Target sequence: MSLRHGSSPGNDVNAGKDMSREATVLFCCHLAPRNICLLRFLLEGYDGLATMTTVSAAAGLVYCLASGGQGESLRRLLEDFSAEGLIYSFVRVNAFELRRCLLN

Starting binder sequence: NSYLFQFKQAKKLFKKRMKEVKELLKSIEKSKIFENFEKMGEEIIKTTDKNDKESLKKGSEELMVLSLAIEIAKQREEKKKKN

In silico complex, binder last:
């Protein structure tokens, strides 16, 4: 399985380091409000994977912040949950967007 | 009193789901996720005040939701074995 994207640093070809994918991995999830508790239990069961923050219980909006190095594991889990209908959708969001959304 | 009965039914479901998972785990290496689910369920049972209707309602809902979470995780782990 191969990824399509190149992630090379600008002009440096032999910097001796791969670009780390350890940047903050945060997902915004949209789900039925009644499923928020279910998602919380699942994430807590997968100890050390992610922290959930409820943005709006009424709108069914939560953020899932991956623990360091767990971004792909969390993405695969959320993909499985989307396929099973537990969540409607999820999208990776920028940390700036999180601060702006949560402070309003 | 229907809330106590509902809580007893939710507790039964949680115990049944945990038993099913423990049978599955005899054939594969024990998973930390199911140990976590068991601890969560036991905490809900311990902290539910059987003399408080709101506590019984909340505990029943939490155990039912936890039982569904256990089933979802079990199915996911079974798919991983097939790969």
């Amino acid at each position: 399985m191969s990824l399509r994207h190149g992630s090379s640093p600008g002009n440096d070809v032999n910097a001796g380091k791969d670009m780390s994918r350890e940047a903050t991995v945060l997902f915004c999830c949209h789900l039925a409000p009644r499923n928020i508790c279910l998602l919380r239990f699942l994430l807590e069961g997968y100890d050390g994977l992610a922290t959930m923050t409820t943005v709006s219980a009424a709108a069914g909006l939560v953020y899932c912040l991956a623990s360091g190095g767990q971004g792909e594991s969390l993405r695969r889990l959320l993909e499985d949950f989307s396929a099973e209908g537990l969540i409607y959708s999820f999208v990776r969001v920028n940390a700036f967007e999180l601060r702006r959304c949560l402070l309003n | 009193n229907s809330y106590l009965f509902q809580f007893k039914q939710a507790k039964k479901l949680f115990k049944k789901r945990m038993k099913e998972v423990k049978e599955l785990l005899k054939s594969i290496e024990k998973s930390k996720i199911f140990e976590n689910f068991e601890k969560m369920g036991e905490e809900i049972i311990k902290t539910t005040d059987k003399n408080d209707k709101e506590s019984l309602k909340k505990g029943s809902e939490e155990l039912m939701v936890l039982s569904l979470a256990i089933e979802i995780a079990k199915q996911r782990e079974e798919k991983k074995k097939k790969n």

The target is a bacterial DUF4911 domain-containing protein. Its site centres on a helix bearing Cys37, Leu38, Phe41, Leu42, Glu44 and Gly45, followed by a loop with Tyr46 and Asp47. A neighbouring helix adds Leu77, Asp80, Phe81 and Glu84.

The 83-residue minibinder meets this surface with its second helix (Ile33 to Ile44) and its third (Glu62 to Arg76). All structures here are computer models, and all binding effects are predicted from them rather than measured. Substitutions are always in the binder, and each variant is built on and compared with the best design so far.

The glutamate 77 to alanine variant is predicted to bind the target worse. Glu77, on the third helix, only grazes the target's Tyr46, and with alanine the complex cannot be modelled reliably. Losing a polar group within reach of the tyrosine hydroxyl may be the cost.

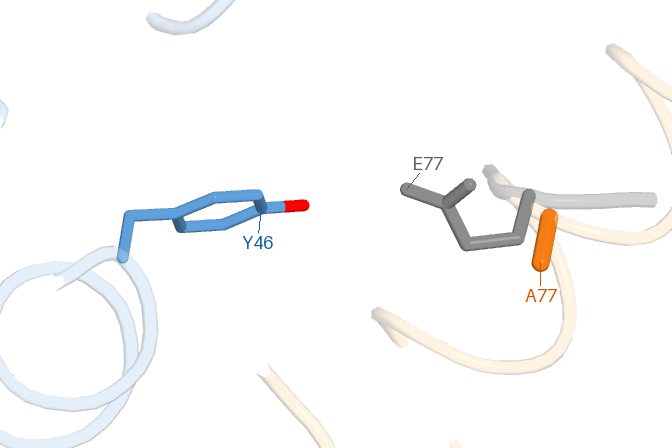
Glutamate 77 to alanine beside the target's Tyr46, with the old side chain gray, the new one orange and target residues blue. These views use one predicted model apiece and draw its polar contacts as dashes; the text goes by what most predictions agree on, which may be fewer bonds.

The leucine 68 to isoleucine variant is judged a weaker binder in the prediction. Leu68 rests against the target's Leu38, while the variant has no dependable placement. Isoleucine is equally hydrophobic but branches next to the backbone, which may suit this helical position poorly.

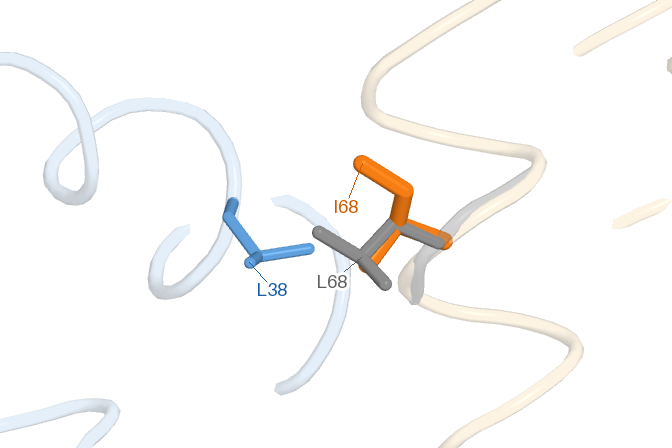
Leucine 68 to isoleucine, with the target's Leu38.

If isoleucine 72 is changed to valine, binding is expected to be poorer. Ile72 spans the target's Leu38 and Leu42, and with valine the binding mode becomes uncertain. A side chain one carbon shorter may underfill this hydrophobic patch.

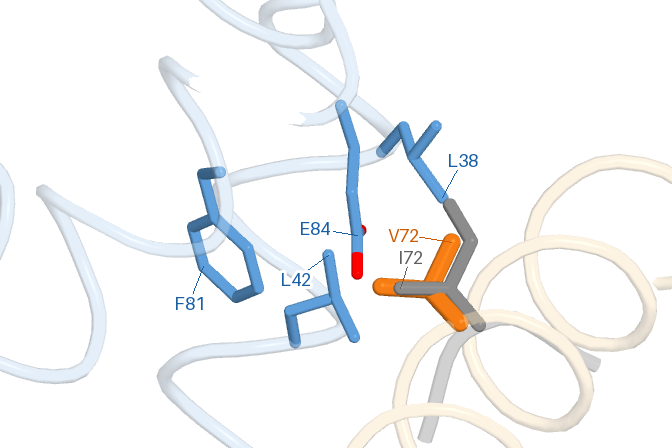
Isoleucine 72 to valine among the target's Leu38, Leu42, Phe81 and Glu84.

The prediction is that valine 65 to leucine strengthens binding. Val65 touches the target's Cys37, Leu38 and Phe41, whereas leucine keeps only Phe41. Elsewhere, the binder's Glu77 gains a hydrogen bond to the target's Tyr46, and its Ile33 slips off the target's Gly45. Leucine may seat the helix better, helped by its stronger helical preference. Leu65 is carried forward.

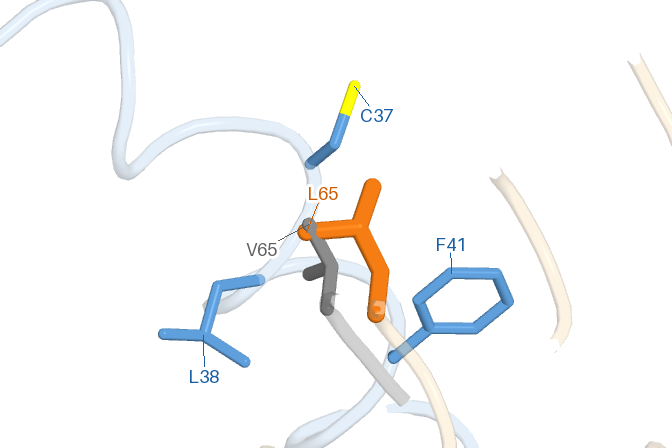
Valine 65 to leucine, with the target's Cys37, Leu38 and Phe41.

The variant combining leucine 66 to tyrosine with arginine 76 to phenylalanine is modelled as far less able to bind. Leu66 lies against the target's Phe41. The binder's Arg76 hydrogen-bonds to the target's Tyr46, touches its Leu77 and forms a salt bridge with its Asp80. Phenylalanine can make neither polar link, but the variant yields no trustworthy complex and either substitution could be responsible.

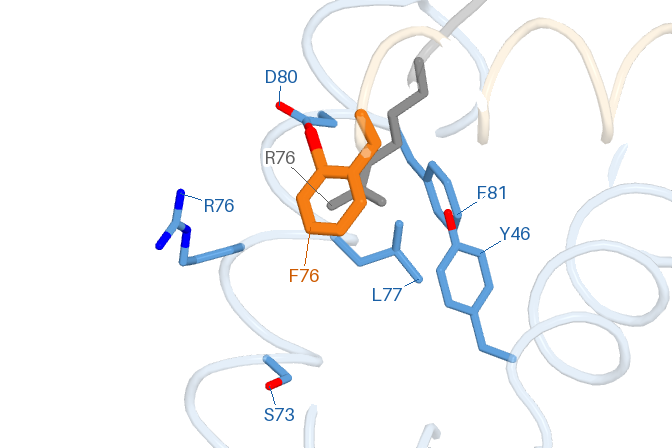
Arginine 76 to phenylalanine, with target residues including Tyr46, Leu77 and Asp80.

Glutamine 75 to lysine yields a binder predicted to be tighter. Gln75 has no steady partner, while lysine reaches the target's Glu84 and forms a salt bridge. Complementary charge at the rim of the site is a plausible reason, and Lys75 is kept.

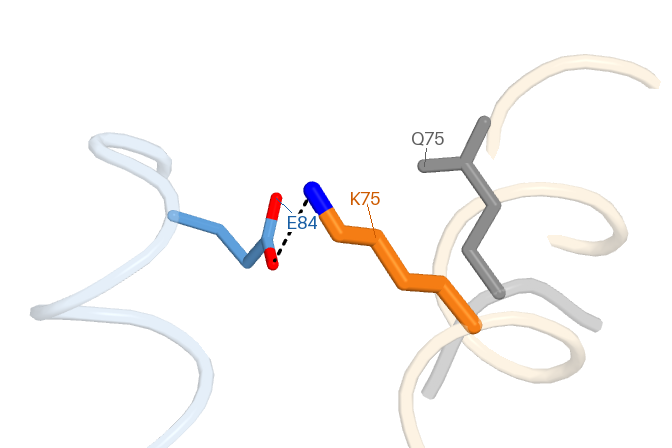
Glutamine 75 to lysine, with the target's Glu84.

The isoleucine 33 to leucine variant is expected to bind about equally well. On the second helix, Ile33 touches the target's Tyr46, and leucine reaches both Tyr46 and Gly45. Either aliphatic shape appears acceptable, and Ile33 stays in the best design so far.

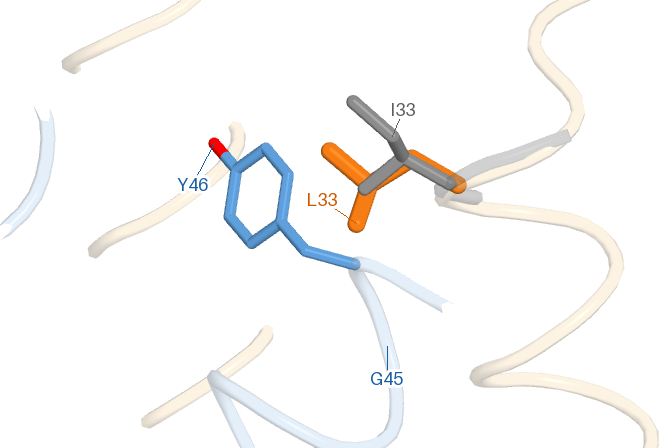
Isoleucine 33 to leucine, with the target's Gly45 and Tyr46.

For alanine 73 to methionine, modelled binding is judged far worse. Ala73 just brushes the target's Leu42 and Tyr46, and the methionine variant cannot be placed with confidence. What looks like a gap to fill may be too narrow for a long side chain.

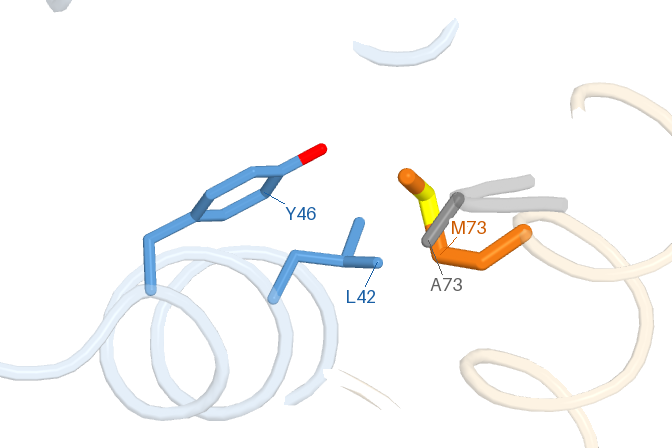
Alanine 73 to methionine, with the target's Leu42 and Tyr46.

If glutamate 77 becomes leucine, binding is predicted to be much poorer. Glu77 now hydrogen-bonds to the target's Tyr46, while the binder's new leucine finds no lasting contact. Together with the alanine result, this suggests that the position needs a hydrogen-bond acceptor.

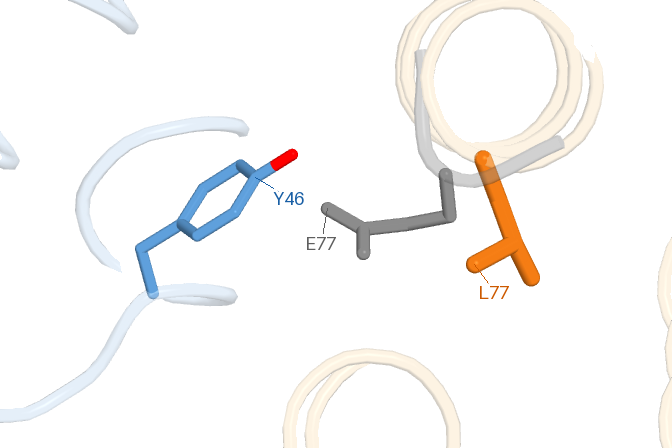
Glutamate 77 to leucine, with the target's Tyr46.

Glutamate 62 to methionine is expected to weaken binding greatly. Glu62 lies against the target's Phe41, so a hydrophobic replacement might seem natural, yet no reliable complex emerges. That contact does not explain the loss.

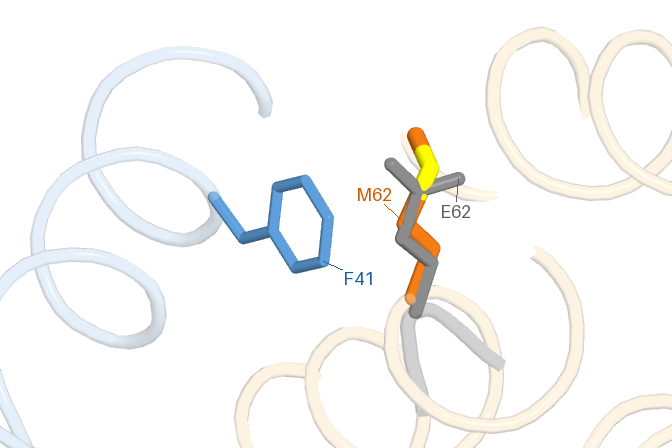
Glutamate 62 to methionine beside the target's Phe41, with the variant overlaid on the earlier design's pose.

The glutamate 62 to threonine variant is also computed to be much less able to bind. Its placement is again uncertain, leaving no sign that threonine takes over the contact with the target's Phe41. Both replacements remove a negative charge, which may matter to the binder's own helix or to its attraction to the target.

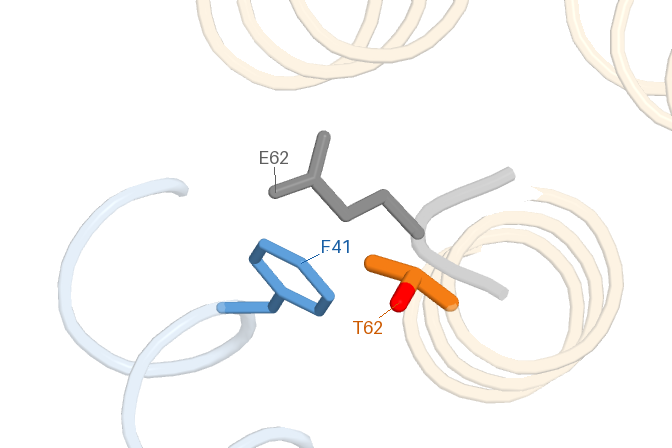
Glutamate 62 to threonine, with the target's Phe41.

Leucine 65 to isoleucine, applied with arginine 76 to asparagine, yields a far looser binder in the prediction. Neither Leu65's contact with the target's Phe41 nor the binder arginine's links to the target's Tyr46 and Asp80 can be traced in the unsettled model. Asparagine is short and neutral, and isoleucine restores valine's branching near the backbone, so both are suspects.

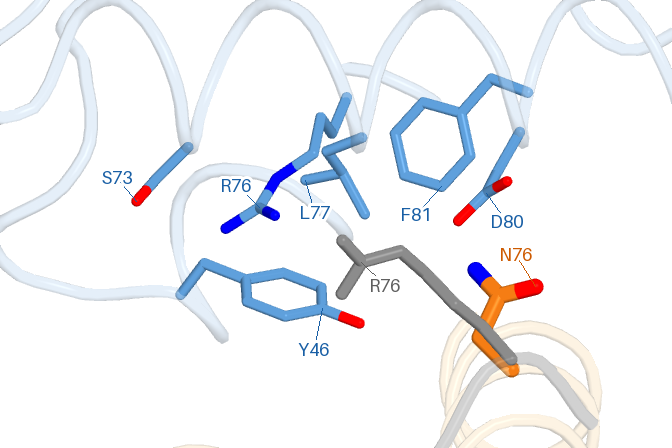
Arginine 76 to asparagine, with target residues including Tyr46, Leu77 and Asp80.

The alanine 73 to valine variant is predicted to bind worse. Valine makes firmer contact with the target's Tyr46 than alanine does, but the binder loses Glu77's hydrogen bond to that tyrosine and Lys75's salt bridge to the target's Glu84. As with methionine, extra bulk seems to push the helix out of position.

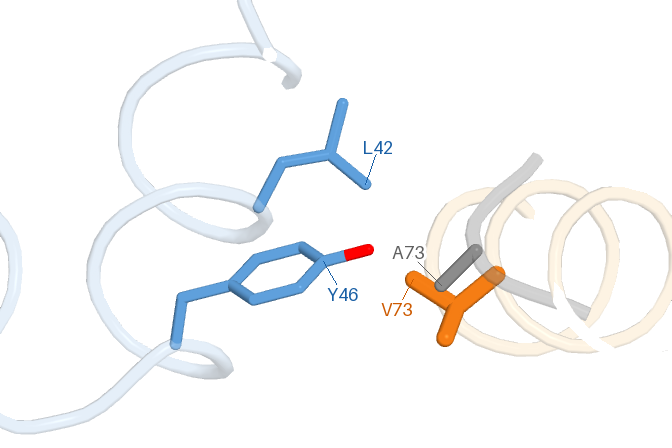
Alanine 73 to valine, with the target's Leu42 and Tyr46.

The variant pairing isoleucine 33 to leucine with leucine 68 to glutamate is judged better in predicted binding. Leu33 again adds the target's Gly45 to its Tyr46 contact, and Glu68 still rests on the target's Leu38. The binder's Ile44 gains contact with the target's Phe41, although the Lys75 salt bridge is lost.

Since Leu33 alone makes little difference, the gain probably comes from Glu68 or from the combination. Like leucine and unlike isoleucine, glutamate has no branch beside the backbone, and its stem can cover Leu38 while its charge may face water. Both substitutions are carried forward.

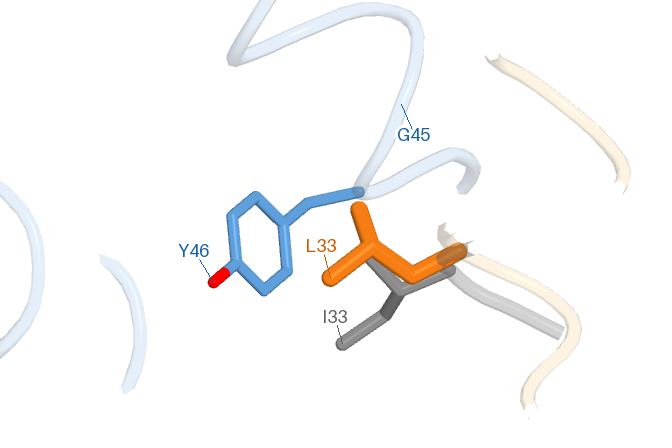
Isoleucine 33 to leucine, with the target's Gly45 and Tyr46.

If phenylalanine 37 to tyrosine and arginine 76 to glutamate are made together, binding is expected to be far poorer. Phe37 sits against the target's Leu42 and Gly45, where a hydroxyl may be hard to bury. Glutamate would replace the arginine's salt bridge with a like charge near the target's Asp80. The complex is too uncertain to separate these effects.

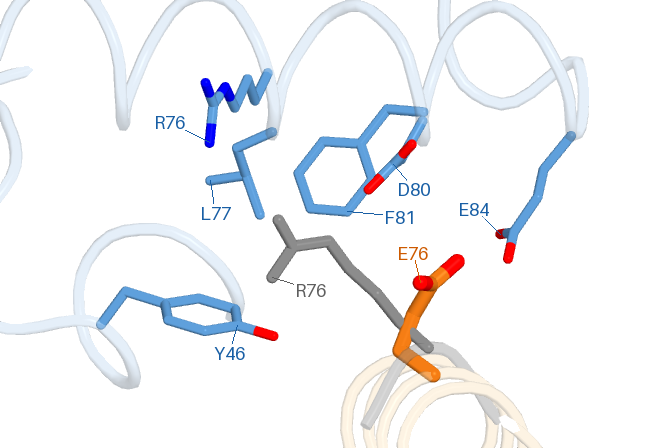
Arginine 76 to glutamate near the target's Tyr46, Leu77 and Asp80, with the variant overlaid on the earlier design's pose.

The prediction is that alanine 69 to leucine sharply weakens binding. Ala69 sits directly against the target's Leu42, and with leucine no convincing arrangement is found. The helices probably approach too closely here to admit more than a small side chain.

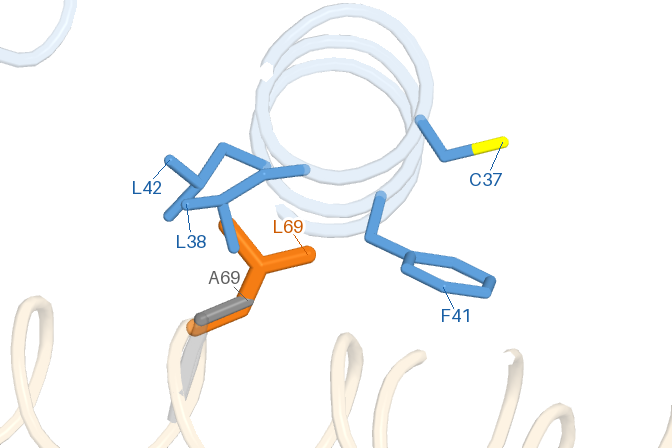
Alanine 69 to leucine near the target's Leu38, Phe41 and Leu42, with the variant overlaid on the earlier design's pose.

The leucine 33 to tyrosine variant is modelled as far less able to bind. Tyrosine keeps the target's Tyr46 but loses Gly45. The binder's Asn36 also loses its hydrogen bonds to the target's Gly45 backbone and Asp47, and its Ile44 leaves the target's Phe41. The ring may lever the second helix away where leucine and isoleucine both fit.

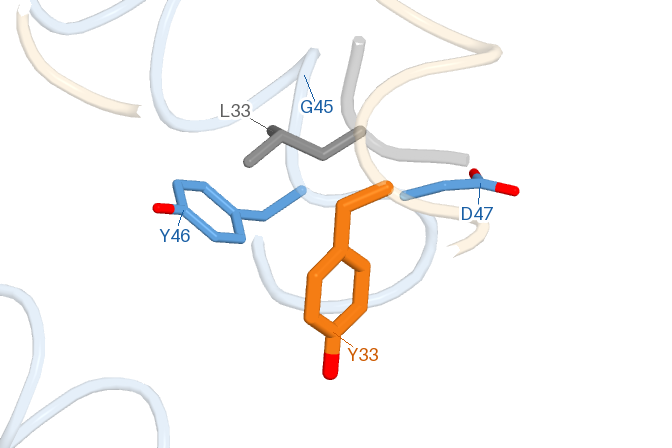
Leucine 33 to tyrosine, with the target's Gly45, Tyr46 and Asp47.

Glutamine 6 to asparagine is computed to yield a tighter binder. The position is on the first helix and neither residue holds a contact with the target, so the interface offers no explanation. Asn6 is retained.

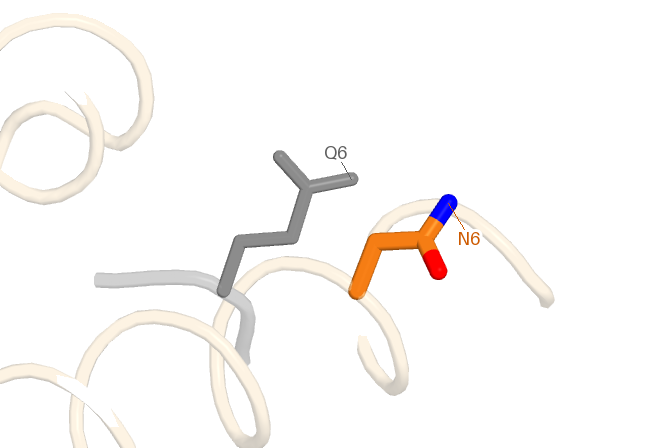
Glutamine 6 to asparagine, with the old binder overlaid on the new pose and no target residue near enough to draw.

This last variant is the best overall, carrying Asn6, Leu33, Leu65, Glu68 and Lys75. Its interface is modelled with confidence, and it is predicted to bind far better than the starting design.

Final binder sequence: NSYLFNFKQAKKLFKKRMKEVKELLKSIEKSKLFENFEKMGEEIIKTTDKNDKESLKKGSEELMLLSEAIEIAKKREEKKKKN

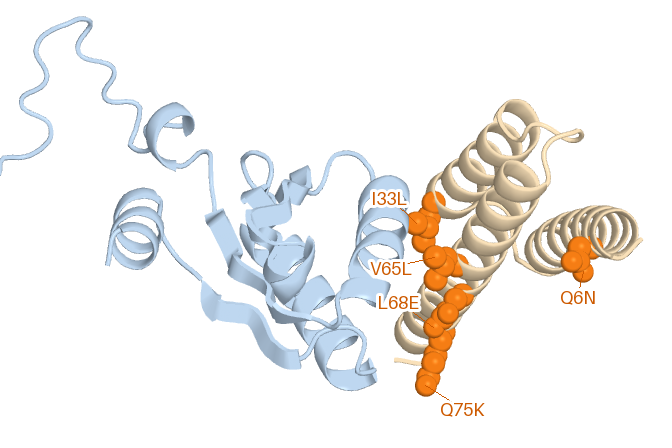
The final complex, with the target pale blue, the binder pale orange and side chains that differ from the start as orange spheres.

The predictions favor a close-fitting hydrophobic centre. The binder's Met40, Ile44, Leu65 and Leu66 gather around the target's Phe41, while its Phe37, Ala69 and Ile72 cover the target's Leu42. Binder position 65 does better with leucine than valine, 72 with isoleucine than valine, and 69 and 73 with alanine than the larger residues tried. Position 33 takes leucine or isoleucine, and position 68 accepts glutamate against the target's Leu38.

Around that centre, the models favor specific polar partners: the binder's Asn36 for the target's Gly45 backbone and Asp47, Lys32 for Asp47, Glu77 for Tyr46, and Arg76 for Tyr46 and Asp80. Arg76 looks worth keeping, although it is never changed alone. Lys75 and Glu62 are also preferred, even though neither holds a steady contact in the final complex. The changes to avoid, on these predictions, are added bulk at binder positions 69 and 73, tyrosine at 33, isoleucine at 68, and uncharged replacements for the glutamates at 62 and 77.